# Side-chain swaps in a nanobody against a tapeworm dynein light chain

## Sequences and site

The target is a dynein light chain from Eucestoda, possibly one domain of the protein: MSQRIEWNLNGFNPAIKDVITEALCLNKDYLKIAQHIKCNADKLYGGPFHVIVGRNFHGYATIEDSMQCRIDDLKVYVYKSPRWAPKD

The starting binder is a 119-residue nanobody (VHH): QVQLVESGGGLVQAGGSLRLSCTASGRTSEIYSIAWFRQAPGKEREFLATVHWNGGYTYYMDSVKGRFTISRDKGKNTVYLQMDSLKPEDTAVYYCTAVRVGEDPPMYWGQGTQVTVSS

The predicted pose of the binder on its target:
Amino acid sequence: MSQRIEWNLNGFNPAIKDVITEALCLNKDYLKIAQHIKCNADKLYGGPFHVIVGRNFHGYATIEDSMQCRIDDLKVYVYKSPRWAPKD
Amino acid sequence: QVQLVESGGGLVQAGGSLRLSCTASGRTSEIYSIAWFRQAPGKEREFLATVHWNGGYTYYMDSVKGRFTISRDKGKNTVYLQMDSLKPEDTAVYYCTAVRVGEDPPMYWGQGTQVTVSS
Repeated sequence: MSQRIEWNLNGFNPAIKDVITEALCLNKDYLKIAQHIKCNADKLYGGPFHVIVGRNFHGYATIEDSMQCRIDDLKVYVYKSPRWAPKD
Repeated sequence: QVQLVESGGGLVQAGGSLRLSCTASGRTSEIYSIAWFRQAPGKEREFLATVHWNGGYTYYMDSVKGRFTISRDKGKNTVYLQMDSLKPEDTAVYYCTAVRVGEDPPMYWGQGTQVTVSS
């Protein structure tokens, strides 16, 4: 049975949806799903990205942009924080 | 649909190398990525690595990072898993899968190829 992903927030480049979808296909463990998404998003699109996977959570953070999806009661929240540390 | 055939498995001594192949046929234009999994007897299937069909980006699980290299030859519709520094704990049936994305992201699986690493 294939479950449809419901996209609630679409702030990023739409290609991030593909990263999320791949991670959900390849991993069952919540931490591994989060790691897959973060590592691929950082590499492909620049970071820092942060990922929360769970069924009942709320968050509040300083963000540049975000994306969220749901499969039944599973939530995946991906956000990018501003880069405000010194760099050259 | 997409069909996948794995090959290249066999018996190798610890410390040795093998290269696995996964050849895709059918509707390969819709493939997003090809991934390798393995399953040892009595254990769950374990995701190892993936390569994106377009662009060639790769991602590895920590357990194989640095020892395994995934690559693709899109002209031959084939993905390779180069396995170096093999250990007895790498003994398993190795499977490839094709991931499609979009509204209907089904996975497709091959039949697997046995890798046995002797001590």

Residues are numbered sequentially along each chain, with no antibody numbering scheme. The site is mostly helical, running from target Asp18 to Leu26 and from Lys32 to Leu44, with the target's N-terminal segment alongside. Binder Ser33, Thr50 and His52 hydrogen bond to target Glu22, while binder Ala35, Phe37, Phe47, Thr50 and Val99 surround target Leu26. CDR2 reaches toward target His36 and Leu44, and CDR3 covers target Thr21 and Cys25.

All structures and changes in binding described here come from computation, and none has been measured. Each step is built on and compared with the best design so far, called the reference.

## The helical face and the CDR3 loop

Step 1 combines S33Y in CDR1 with Y57K in CDR2. Binder Ser33 hydrogen bonds to target Glu22, and binder Tyr57 rests on target Leu44. Predicted affinity decreases sharply, and the starting design remains the reference. The variant cannot be placed on the target with confidence, so its contacts are unknown. A ring may be too bulky for the serine's position, and lysine may be a poor partner for leucine, but the two effects cannot be separated.

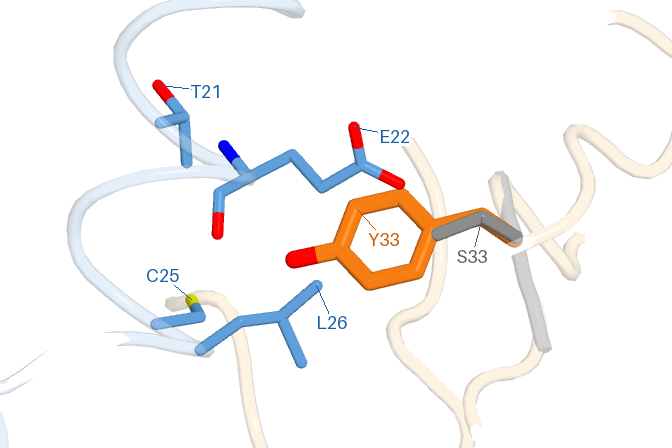
S33Y near target Thr21, Glu22, Cys25 and Leu26, with the variant laid onto the earlier pose, the old side chain gray, the new one orange and target residues blue. Each close-up shows one of several predicted models, with close polar atoms joined by dashes; a bond that most other predictions lack is treated as absent in the text.

Step 2 makes the swap D104Y in CDR3, where the aspartate has no stable contact with the target. Predicted affinity increases, and the variant becomes the reference. Binder Tyr104 lies against target Gln3, Ile5, Leu24, Cys25 and Ile71, although binder His52 loses its hydrogen bond to target Glu22. The gain probably comes from covering a largely nonpolar patch that a short, charged side chain cannot use.

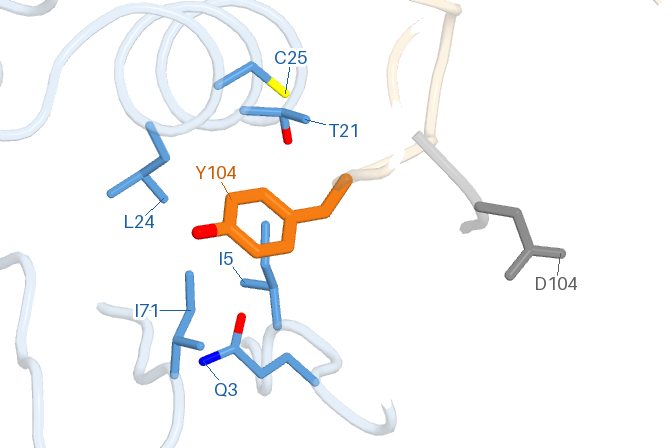
D104Y with target Gln3, Ile5, Thr21, Leu24, Cys25 and Ile71, the old binder laid onto the new pose.

Step 3 pairs Y57I with Y59W in CDR2. Binder Tyr57 contacts target Leu44, and binder Tyr59 lies across target His36 and Cys39. The result is a decrease in predicted affinity, so neither swap is kept. Trp59 retains the tyrosine's partners, whereas Ile57 only grazes target Asn40, Lys43 and Leu44. Looser packing at position 57 is a plausible cause, though the larger ring at 59 may also contribute.

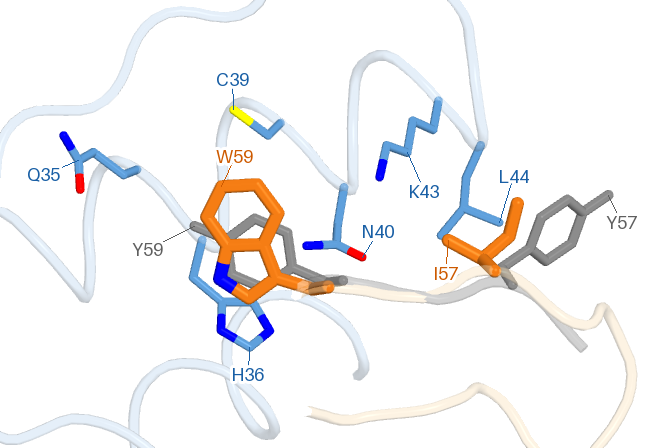
Y59W and Y57I beside target Gln35, His36, Cys39, Asn40, Lys43 and Leu44.

Step 4 introduces Y32L and Y59F. In CDR1, Tyr32 sits against target Asp18 and Glu22, while binder Tyr59 again starts on target His36 and Cys39. Predicted affinity decreases by a wide margin, and the reference stands. Leu32 reaches only Asp18, while Phe59 keeps the old partners and adds target Asn40. Binder Thr50 loses its hydrogen bond to target Glu22 as binder His52 regains one, and binder Tyr104 forms a backbone hydrogen bond with target Gln3. Reduced cover over Glu22 may explain the loss, but the missing hydroxyl at 59 cannot be excluded.

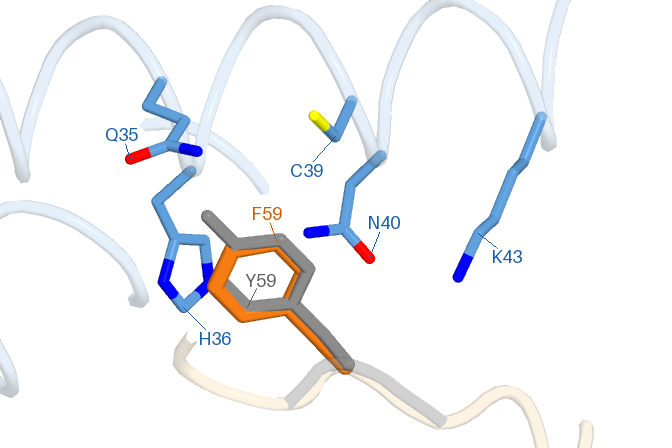
Y59F with target Gln35, His36, Cys39, Asn40 and Lys43.

Step 5 tests G102F, at a CDR3 glycine that just brushes target Asp18. A large decrease in predicted affinity follows, and the glycine stays. The phenylalanine finds no lasting contact, so the contacts explain little. Glycine allows backbone angles that other residues resist, and the loop may depend on that freedom.

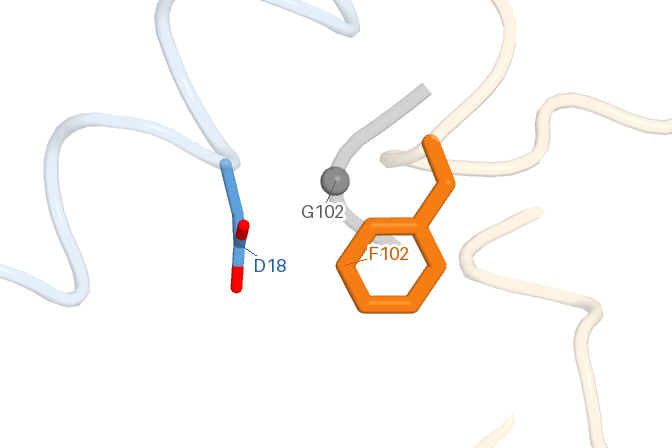
G102F near target Asp18.

Step 6 combines V101P and P106Q in CDR3. In the reference, Val101 makes only glancing contact with target Asp18, and Pro106 has no consistent partner. Predicted affinity increases, and both swaps join Tyr104 in the new reference. Pro101 settles against target Asp18 and Thr21, while Gln106 stays unengaged. Binder His52 now hydrogen bonds to target Glu22 and Asn40, and binder Glu103 packs against target Arg4. Binder Tyr104 leaves target Gln3, Ile5 and Leu24 and is now found against Arg4. Moving a proline within the loop appears to reshape it, although this step alone cannot credit either swap.

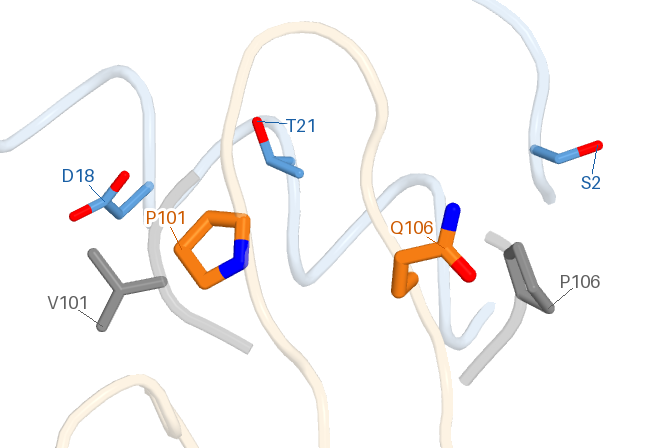
V101P and P106Q with target Ser2, Asp18 and Thr21.

## CDR2 at target His36 and Cys39

Step 7 makes the single swap Y59D, replacing the binder ring that covers target His36 and Cys39. Predicted affinity decreases steeply, and the swap is dropped. Asp59 hardly reaches His36, and binder Phe47 also loses contact with that histidine. A short carboxylate probably cannot replace the ring's broad surface, and it is costly to shield from water.

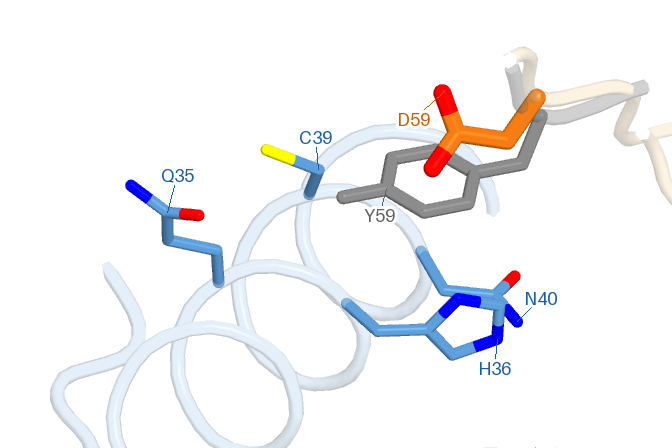
Y59D beside target Gln35, His36, Cys39 and Asn40.

Step 8 places the opposite charge at the same position with Y59R, again starting from the tyrosine on target His36 and Cys39. Here too the decrease in predicted affinity is large, and Tyr59 is retained. Arg59 lies against His36 but misses Cys39, and binder Phe47 again loses His36. Since both charges fare badly, the position seems to need a neutral ring that covers both target residues and supports the neighboring framework contact.

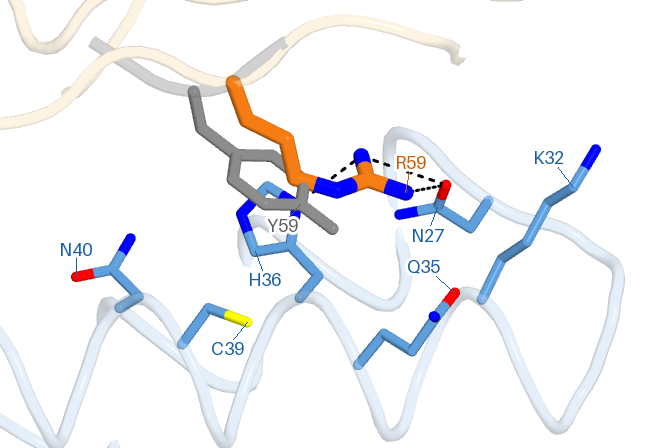
Y59R with target Asn27, Lys32, Gln35, His36, Cys39 and Asn40.

## CDR1 and CDR3 around target Asp18, Thr21 and Glu22

Step 9 pairs Y32R with Q106S. Binder Tyr32 packs against target Asp18 and Glu22, and binder Gln106 has no stable contact. Predicted affinity decreases greatly, leaving the reference unchanged. The nanobody adopts a different pose, in which Arg32 skims target Leu26 and Ser106 hydrogen bonds to target Glu22. Arginine might seem suited to two acidic neighbors, but it pairs with neither. Loss of the ring may unseat the binder, though the serine could share responsibility.

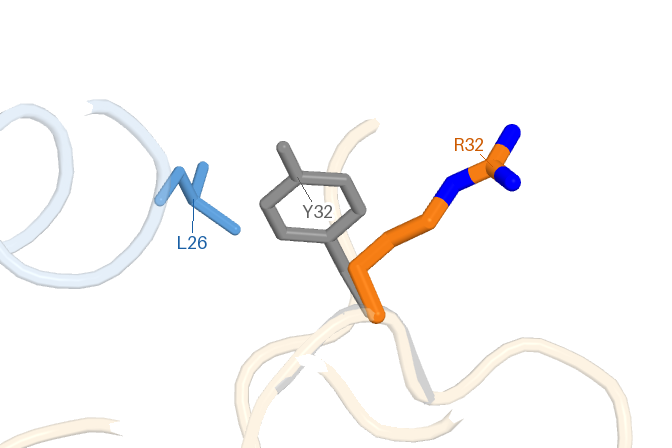
Y32R near target Leu26, with the old binder laid onto the new pose.

Step 10 combines S33I and P105I. Binder Ser33 hydrogen bonds to target Glu22, and binder Pro105 rests on target Ile5 and Thr21. The pair brings a large decrease in predicted affinity and is discarded. Ile33 contacts target Glu22 and Leu26 but cannot offer a side-chain hydrogen bond. Ile105 contacts target Ile5 and Cys25 and forms a backbone hydrogen bond with Gln3, while binder Tyr104 reaches target Ser2. However, binder Thr50 and Val99 lose their interactions with Glu22, and binder His52 loses its bond to target Asn40. The new packing probably cannot pay for stripping polar partners from the glutamate, and removing the proline may add to the cost.

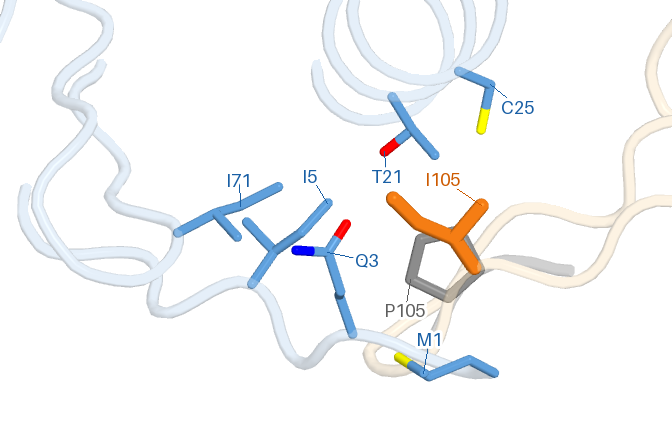
P105I with target Met1, Gln3, Ile5, Thr21, Cys25 and Ile71.

Step 11 tests Y32V alone, at the binder tyrosine spanning target Asp18 and Glu22. Predicted affinity decreases, so Tyr32 stays. Like leucine before it, valine reaches only Asp18. Nearby, binder Val99 comes off Glu22, binder Pro101 comes off Asp18, and binder His52 loses its bond to target Asn40. New contacts from binder Ser33, Thr58 and Tyr104 to target Glu22, Lys43 and Gln3, respectively, evidently do not compensate. The ring appears to bridge the two acidic residues and help seat the surrounding loops.

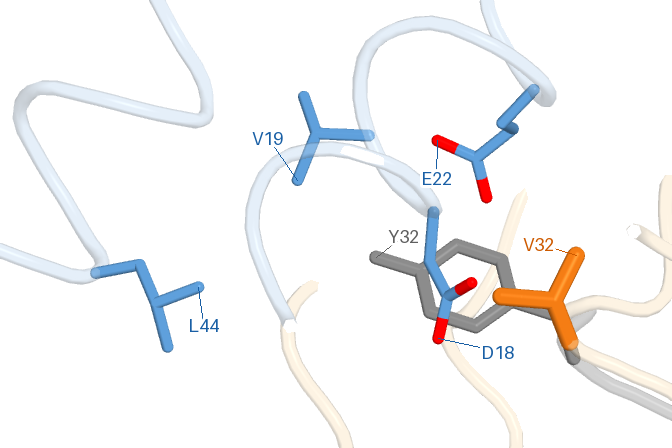
Y32V beside target Asp18, Val19, Glu22 and Leu44.

Step 12 applies P101V, restoring valine where the binder's proline contacts target Asp18 and Thr21, while keeping Gln106. The outcome is a decrease in predicted affinity, and the proline is kept. Val101 touches the same two residues, but farther along the loop binder Glu103 and Tyr104 stop packing on target Arg4, and Glu103 loses its backbone hydrogen bond to target Ile5. This isolates a benefit from Pro101, which probably acts by holding the loop in shape.

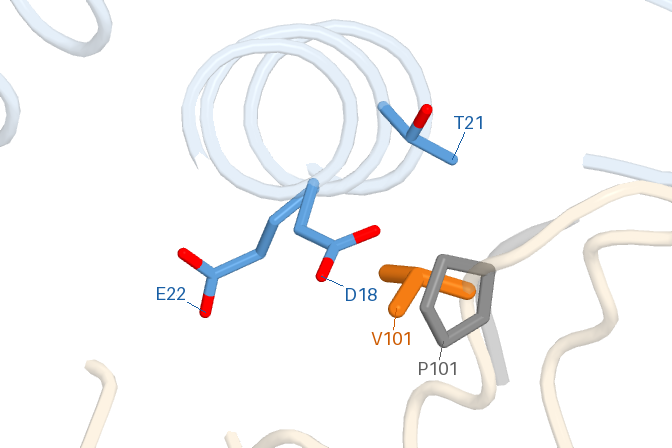
P101V with target Asp18, Thr21 and Glu22.

## CDR3 along the target's N-terminal segment

Step 13 makes the swap E103A. Binder Glu103 packs against target Arg4, forms a salt bridge with it, and shares a backbone hydrogen bond with target Ile5. Predicted affinity is essentially unchanged, and the reference keeps its glutamate. Ala103 loses the Arg4 interactions but preserves the backbone bond. The salt bridge therefore seems to add little, as is common when both charges can be solvated by water instead.

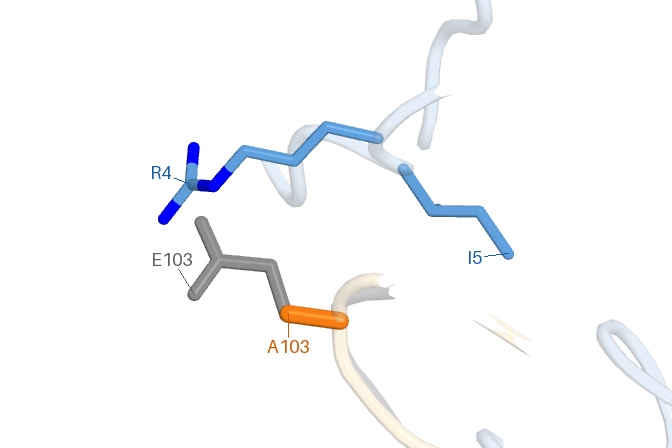
E103A beside target Arg4 and Ile5.

Step 14 combines E103D with Y104S. Both original binder side chains lie against target Arg4, and Glu103 also has the salt bridge and the backbone bond to target Ile5. Predicted affinity decreases, and neither swap is carried forward. Asp103 turns to a hydrogen bond with target Trp7 and a salt bridge with Lys17, while Ser104 has no steady partner. Binder His52 trades its bond to target Glu22 for packing on Leu44, and binder Gly102 gains a backbone bond to target Thr21 as Pro101 leaves it. Because the glutamate side chain is dispensable, loss of the tyrosine and the Ile5 bond is the likelier explanation, though neither swap is tested alone.

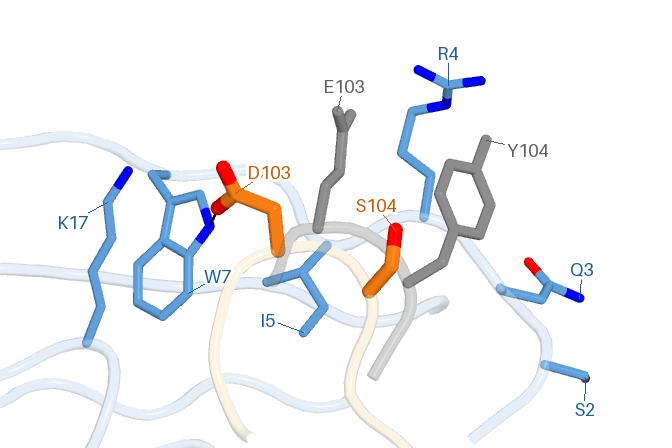
E103D and Y104S with target Ser2, Gln3, Arg4, Ile5, Trp7 and Lys17.

Step 15 tests P105A, at the binder proline seated on target Ile5 and Thr21. The swap decreases predicted affinity and is not retained. Ala105 makes only faint contact with target Met1, Ser2, Thr21 and Cys25. Binder Glu103 loses its backbone bond to target Ile5, although binder His52 gains contact with target Leu44. The proline likely supplies both close packing and a backbone shape that aligns the loop.

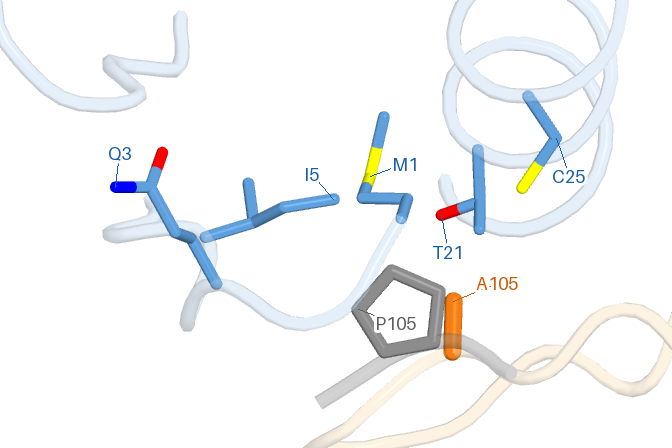
P105A near target Met1, Gln3, Ile5, Thr21 and Cys25.

Step 16 pairs G102D with E103K. Binder Gly102 lightly touches target Ile5, while binder Glu103 pairs with target Arg4 and bonds to the Ile5 backbone. Predicted affinity decreases, and the reference holds. Asp102 only grazes target Thr21, and Lys103 keeps the backbone bond but places a positive charge close to Arg4. Repulsion, loss of the glycine's flexibility, or both could be responsible.

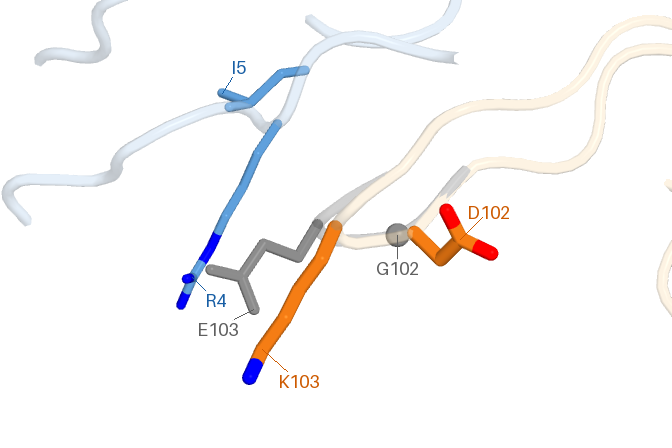
E103K and G102D with target Arg4 and Ile5.

## What the target wants from a binder

The best design is the reference from step 6, which carries V101P, D104Y and P106Q. Its interface is modelled with confidence, and its predicted affinity is far higher than that of the starting design.

Its sequence is: QVQLVESGGGLVQAGGSLRLSCTASGRTSEIYSIAWFRQAPGKEREFLATVHWNGGYTYYMDSVKGRFTISRDKGKNTVYLQMDSLKPEDTAVYYCTAVRPGEYPQMYWGQGTQVTVSS

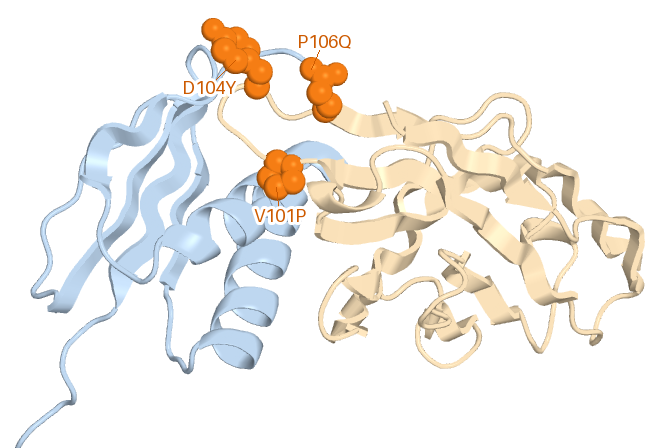
The whole final complex, with the target pale blue, the binder pale orange and the side chains that differ from the start as orange spheres.

On the helical face, the predictions favor hydrogen-bonding partners for target Glu22, supplied by binder Ser33, Thr50 and His52, beside a mostly nonpolar cover for target Leu26 and Cys25. Tyrosines flank this center: binder Tyr32 on target Asp18 and Glu22, Tyr57 on target Asn40, Lys43 and Leu44, and Tyr59 on target His36 and Cys39. The evidence is most direct at positions 32 and 59, since 33 and 57 change only in paired swaps.

In CDR3, the predictions favor prolines at 101 and 105, glycine at 102 and tyrosine at 104, in a loop that covers target Thr21 and pairs its backbone with target Ile5. Position 103 accepts alanine as readily as glutamate, and no separate benefit is established for Gln106.

The predictions disfavor aliphatic side chains at binder position 32, either charge at 59, bulk at 102 and shrinking 105 to alanine. Less directly, they argue against large side chains at 33 and a positive charge next to target Arg4.